# A nanobody against a Burkholderiaceae AhpC/TSA domain protein

A proline sits near the start of a target helix, presenting its nonpolar ring beside a leucine and ahead of a row of alanines. This surface, with a neighbouring strand and loop, forms most of the binding site on the alkyl hydroperoxide reductase subunit C/thiol specific antioxidant domain-containing protein from Burkholderiaceae.

Target sequence: MRETGQLSGRGGEVDVIDASVPLLSHDYTHRYLRDVMGRRGLIVIGVDKAGERGFQMLYRFSDICDRLEACGVNVIFVYQKESARHVHDATSRSGARYRQRPCLFLDDDGQFFVGPPHPKSLRVVYLDRDMRRLDTAEIAVRNETWDPLLRAFFAQVIASVMH

Starting nanobody (VHH): QVQLVESGGGSVQAGGSLRLSCAASGTTSSIVLMGWFRQAPGKEREGVAALLTAIGMTYYADSVKGRFTVSLDNAKNTVYLQMNSLKPEDTALYYCAARTIGSSRYYDDDDSFYWGQGTQVTVSA

Co-folded model of the target and the binder:
Amino acid sequence: MRETGQLSGRGGEVDVIDASVPLLSHDYTHRYLRDVMGRRGLIVIGVDKAGERGFQMLYRFSDICDRLEACGVNVIFVYQKESARHVHDATSRSGARYRQRPCLFLDDDGQFFVGPPHPKSLRVVYLDRDMRRLDTAEIAVRNETWDPLLRAFFAQVIASVMH
Amino acid sequence: QVQLVESGGGSVQAGGSLRLSCAASGTTSSIVLMGWFRQAPGKEREGVAALLTAIGMTYYADSVKGRFTVSLDNAKNTVYLQMNSLKPEDTALYYCAARTIGSSRYYDDDDSFYWGQGTQVTVSA
């Protein structure tokens, strides 16, 4: 059964993340969102424990993430604590691009995301520099339509900061 | 409201070409993505090619990159998919899709896009 596309109470009325919780980077150091914030904001993408998307995320979205970073919006991917190998294994394959600023993180304490995730979904939050939620989305990863949906989210952010 | 009408499907031999068209009508100025998806029998629907219209970027699935080209004619509000070097594995029902500003942020794929009715592409060996 299809859930309605209007679950507006989740994204608009309840915080999706707790910005006070540090995240474990691929280099085994804890970082706060302020440490990776861009001059025009930060997009945080929570990835379900299904691990096949971690390494894929870095390569799949590199072109549009480069465009976002050029516009001053940084992008990070945050995995559940059960996915530690996906963070550390992926960074050994990520190459030089991500050595300068970490972009893969683990919610090793399990407290960064508010509430349990929907299975096989992405939880996406766009934050301003004051950690205010500017936009949010939850994208079902049930088939191959999630990729263009995430790209549409990124494109809307790019368009919003170009003005 | 956006309505999408596809055309251009048909049958072709491997190595051949087809051009699909999708005419959009309604509140087309709110569109942020227009593109093409396909579904082969027994497989999940997949993205083929798309234009991120607000920022001028394109998306192509790895399986079609270099062979397919998506383009937009703004005057006609029509997106095209030029399909060259067609292979039997390109056989599928091809759907035009559009996403608008203000579409729901909590979704599965059926509610996330406006969809055309689909046009069949069949590539024989």

Numbering runs sequentially along each chain and follows no antibody scheme. All structures and binding changes here are computed, with nothing measured at the bench. Each variant makes one replacement in the reference, the best design so far, and only improvements are carried forward.

## 1. Leu33 to Ser

If Leu33 to Ser is tested, it should come out behind the reference. This CDR1 leucine rests on the target's Pro148, whereas serine only grazes Ala152. A small hydroxyl side chain is probably poor cover for the proline ring.

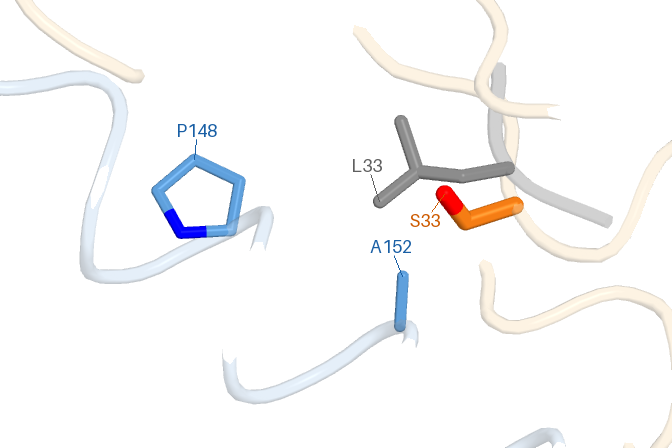
Leu33 (gray) to Ser (orange), with target Pro148 and Ala152 in blue. These views use one predicted model apiece and draw its polar contacts as dashes; the description keeps to bonds found in a majority of the models.

## 2. Leu52 to Asn

With Leu52 to Asn applied, predicted binding is sharply reduced. The CDR2 leucine lies against Arg151 and Ala155 on the target helix. The variant cannot be placed reliably, so a penalty for burying its polar amide is only an inference.

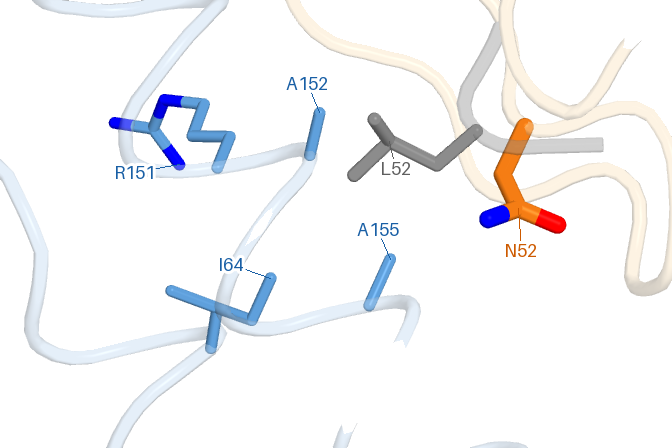
Leu52 to Asn, laid onto the reference pose, with target Ile64, Arg151, Ala152 and Ala155.

## 3. Ile55 to His

Ile55 is changed to His, and the computed outcome is a steep decline. In CDR2, isoleucine contacts target Ala155 and Ile158 and makes a backbone hydrogen bond to Arg67. No dependable complex emerges with histidine, whose polar ring may suit this aliphatic patch badly.

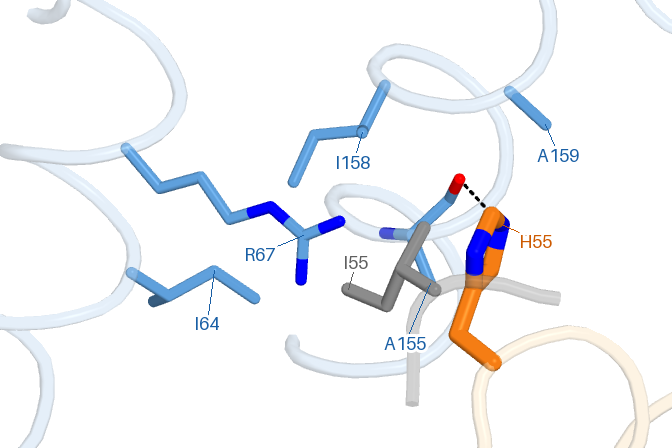
Ile55 to His, with target Arg67, Ala155 and Ile158.

## 4. Tyr59 to Ser

Tyr59 to Ser should come out level with the reference. The CDR2 tyrosine touches target Asp147 and Arg151, and serine keeps only the arginine contact. The ring appears dispensable, but without a gain the tyrosine stays.

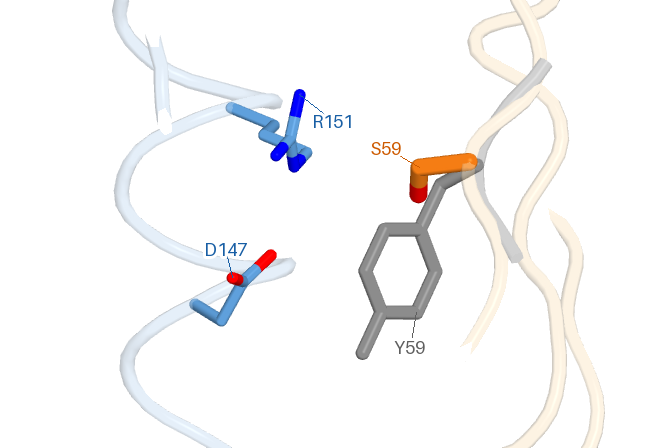
Tyr59 to Ser, with target Asp147 and Arg151.

## 5. Tyr59 to Glu

With Tyr59 to Glu, binding is expected to be maintained. Glutamate gives up target Asp147 and forms a salt bridge with Arg151. The cost of desolvating the charges may cancel what the pair offers.

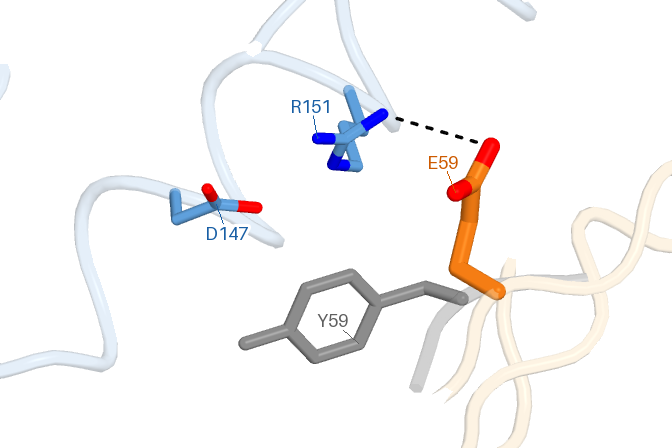
Tyr59 to Glu, with target Asp147 and Arg151.

## 6. Ile55 to Met

Ile55 becomes Met, and predicted binding declines heavily. The isoleucine's fit against target Ala155 and Ile158 gives way to an uncertain pose. Since methionine is also nonpolar, shape seems to matter here beyond hydrophobicity.

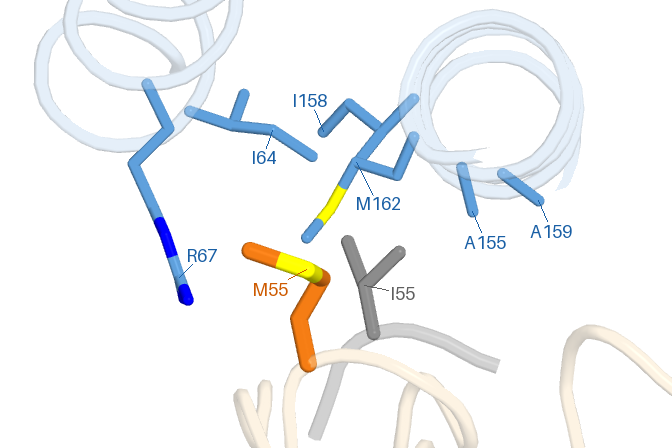
Ile55 to Met, with target Ala155, Ile158 and Met162.

## 7. Tyr106 to Gln

If tested, Tyr106 to Gln should fall behind the reference. The CDR3 tyrosine leans on Glu138 in the target strand, which glutamine hardly reaches. The binder's Arg105 also loses its backbone hydrogen bond with Glu138, suggesting that the ring helps hold loop and strand together.

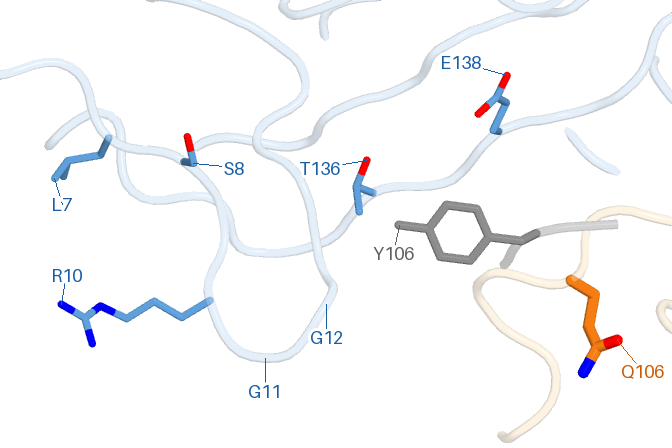
Tyr106 to Gln, with target Thr136 and Glu138.

## 8. Arg99 to Phe

With Arg99 to Phe applied, modelled binding is enhanced. In CDR3, arginine contacts target Leu149, while phenylalanine covers both Leu149 and Ala152. The binder's Leu52 also gains Ala152, and its Phe113 gains Thr145 and Pro148, although some framework contacts go. A neutral ring plausibly suits this nonpolar face better than a charge does. This variant becomes the reference.

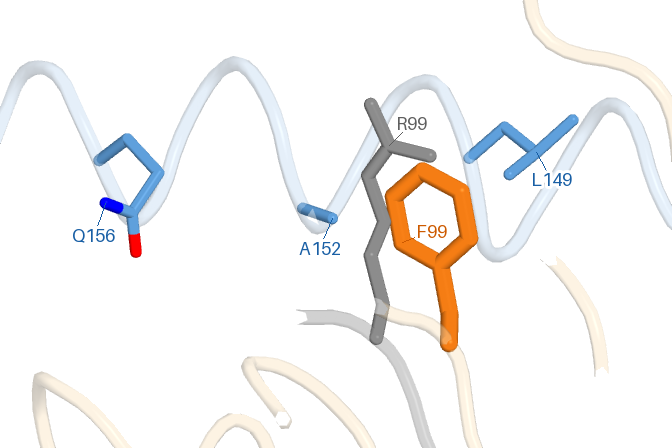
Arg99 to Phe, with target Leu149, Ala152 and Gln156.

## 9. Leu52 to Ile

Leu52 is changed to Ile, and the predicted result is a large decline. Leucine now spans target Arg151, Ala152 and Ala155; isoleucine keeps only Ala155 and picks up Ile64. The binder's Ile55 also loses Ala155 and Ala159. Branching nearer the backbone may unseat CDR2 from the helix.

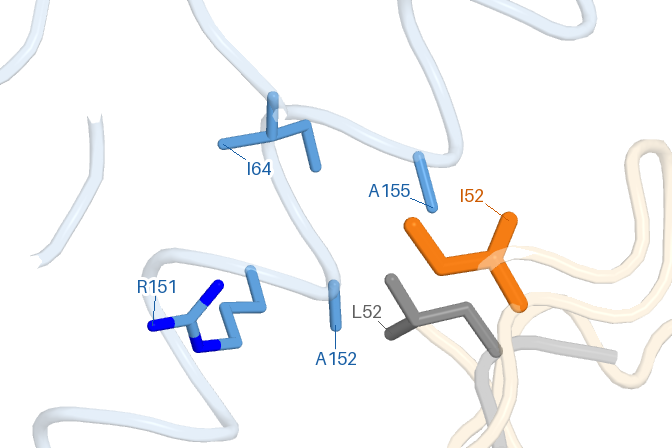
Leu52 to Ile, with target Ile64, Arg151, Ala152 and Ala155.

## 10. Tyr59 to His

Tyr59 to His should finish about even with the reference. Tyrosine now touches target Pro148 and Arg151, while histidine leaves the proline and hydrogen bonds to the arginine. Again, a new polar interaction here brings no evident advantage.

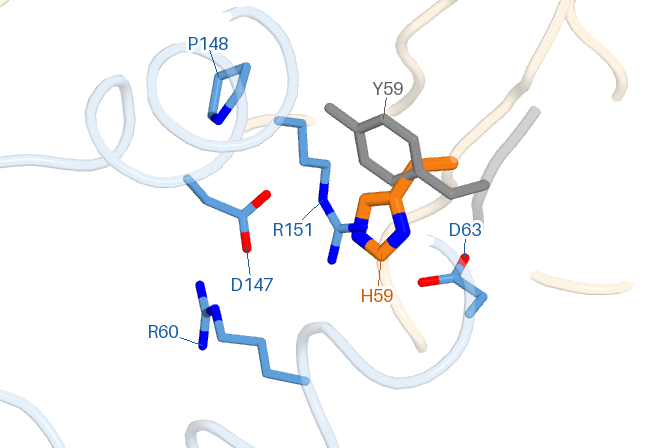
Tyr59 to His, with target Asp147, Pro148 and Arg151.

## 11. Phe113 to Leu

With Phe113 to Leu, binding is predicted to weaken. The CDR3 ring covers target Thr145, Pro148 and Leu149, but leucine merely brushes Thr145. The binder's Phe99 picks up Thr145 and Pro148 at the expense of Ala152, apparently an incomplete repair of the gap.

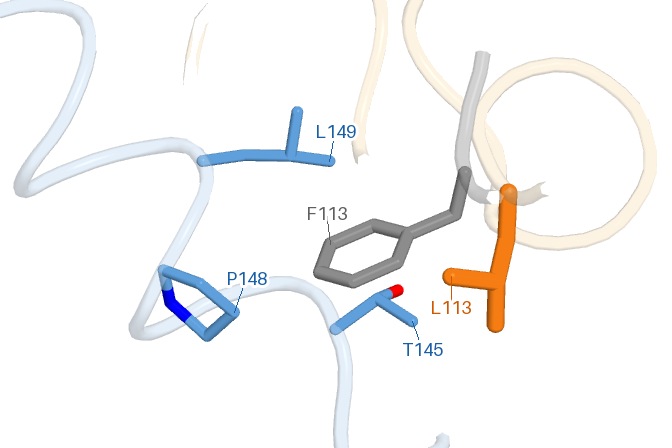
Phe113 to Leu, with target Thr145, Pro148 and Leu149.

## 12. Ile55 to Glu

Ile55 becomes Glu, and computed binding drops sharply. In this reference, isoleucine sits among target Ala155, Ile158 and Ala159, whose side chains offer a carboxylate no partner. That mismatch is a likely cause, though the variant's pose is too uncertain to show it.

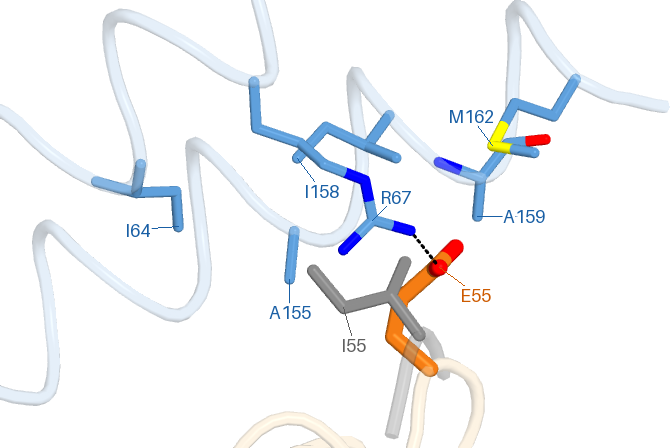
Ile55 to Glu, with target Ala155, Ile158 and Ala159.

## 13. Asp110 to Trp

If Asp110 to Trp is tested, it should match the reference. The CDR3 aspartate only skims target Arg142, while tryptophan lies against Asn143 and Thr145. Losses elsewhere, including binder Tyr107 against target Ile139, may offset the added surface. Aspartate stays.

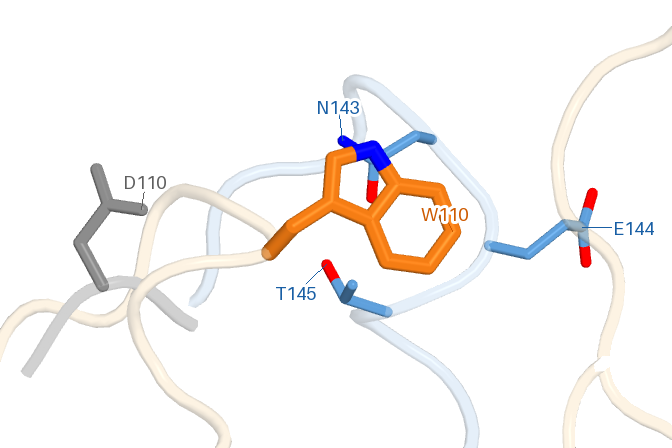
Asp110 to Trp, with the old binder laid onto the new pose beside target Asn143, Glu144 and Thr145.

## 14. Met57 to Ile

With Met57 to Ile applied, expected binding is greatly reduced. This CDR2 methionine reaches Asp63 and Ile64 on a second target helix, whereas isoleucine meets Arg67 instead. The spot probably calls for a long, flexible chain.

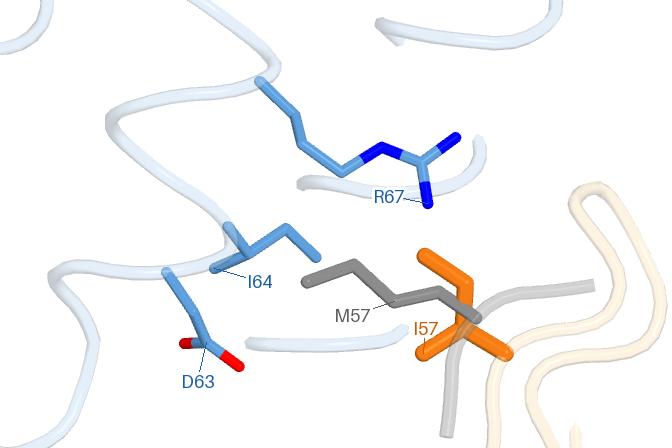
Met57 to Ile, with target Asp63, Ile64 and Arg67.

## 15. Asp109 to Glu

Asp109 is changed to Glu, and the predicted outcome is an improvement. At this CDR3 position, both acids hydrogen bond to target Asn143 and touch Thr145, but glutamate loses the salt bridge to Arg142. The contacts do not explain the gain. Glu109 joins Phe99 in the reference.

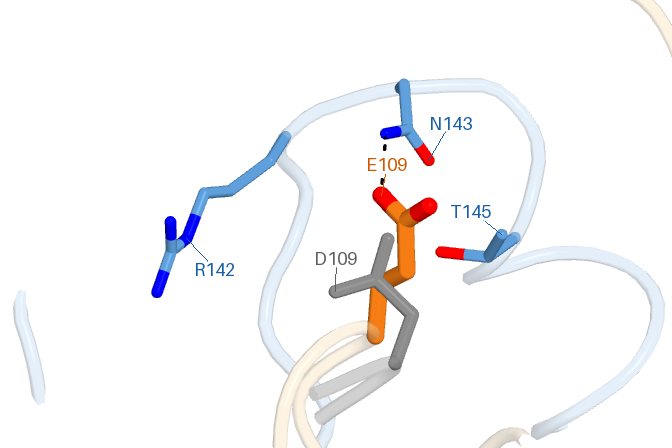
Asp109 to Glu, with target Arg142, Asn143 and Thr145.

## 16. Leu52 to Val

Leu52 to Val should come out far behind the reference. Valine retains target Ala155 but loses Arg151 and Ala152, as isoleucine does. It seems to lack the reach to lie along the helix.

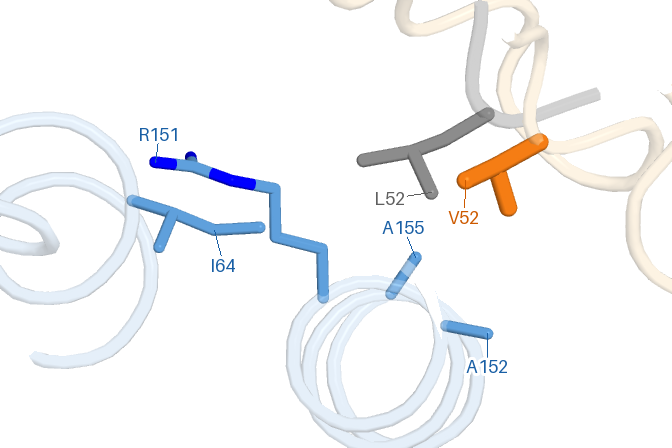
Leu52 to Val, with target Ile64, Arg151, Ala152 and Ala155.

## 17. Phe99 to Asn

With Phe99 to Asn, modelled binding is reduced. The ring's packing against target Leu149 and Ala152 dwindles to glancing contact with these and Gln156. This supports a preference for nonpolar bulk here, and phenylalanine stays.

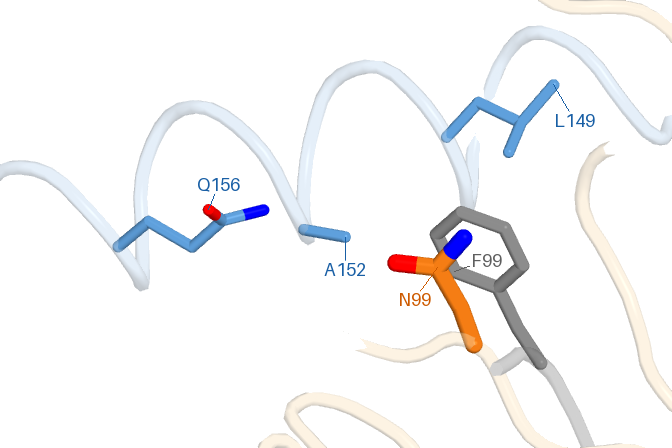
Phe99 to Asn, with target Leu149, Ala152 and Gln156.

## What this target wants

The best design carries Arg99 to Phe and Asp109 to Glu. It is predicted to be far better than the start, with a confidently modelled interface.

Final sequence: QVQLVESGGGSVQAGGSLRLSCAASGTTSSIVLMGWFRQAPGKEREGVAALLTAIGMTYYADSVKGRFTVSLDNAKNTVYLQMNSLKPEDTALYYCAAFTIGSSRYYDEDDSFYWGQGTQVTVSA

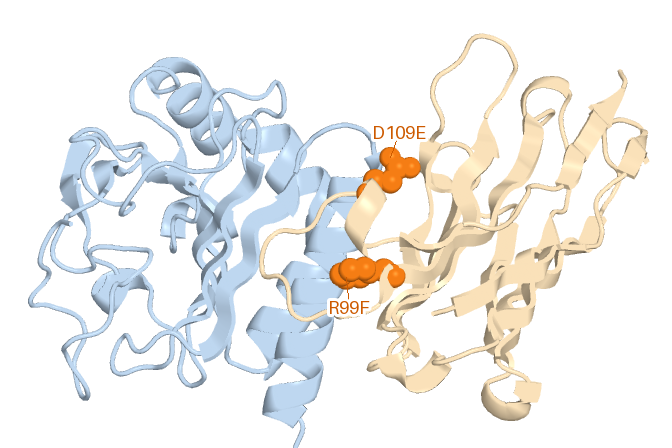
The final complex, with the target pale blue, the binder pale orange, and binder Phe99 and Glu109 as orange spheres.

The predictions favor close nonpolar cover of the target helix. Around target Pro148, Leu149 and Ala152, that means binder Leu33 and the rings of Phe99 and Phe113; the smaller or more polar alternatives tried all fare worse. CDR2 is the least forgiving region, with Leu52 and Ile55 on the target's row of alanines and Met57 reaching the second helix. Polar replacements at 52 and 55 are best avoided, and even the conservative swaps tried at these three positions carry large predicted costs.

Along the target's strand and loop, the models prefer the binder's aromatic Tyr106 to glutamine, with the neighbouring backbone pairing intact, and glutamate to aspartate at 109. Binder positions 59 and 110 tolerate the changes tried, but an added salt bridge, hydrogen bond or larger ring there brings no predicted gain.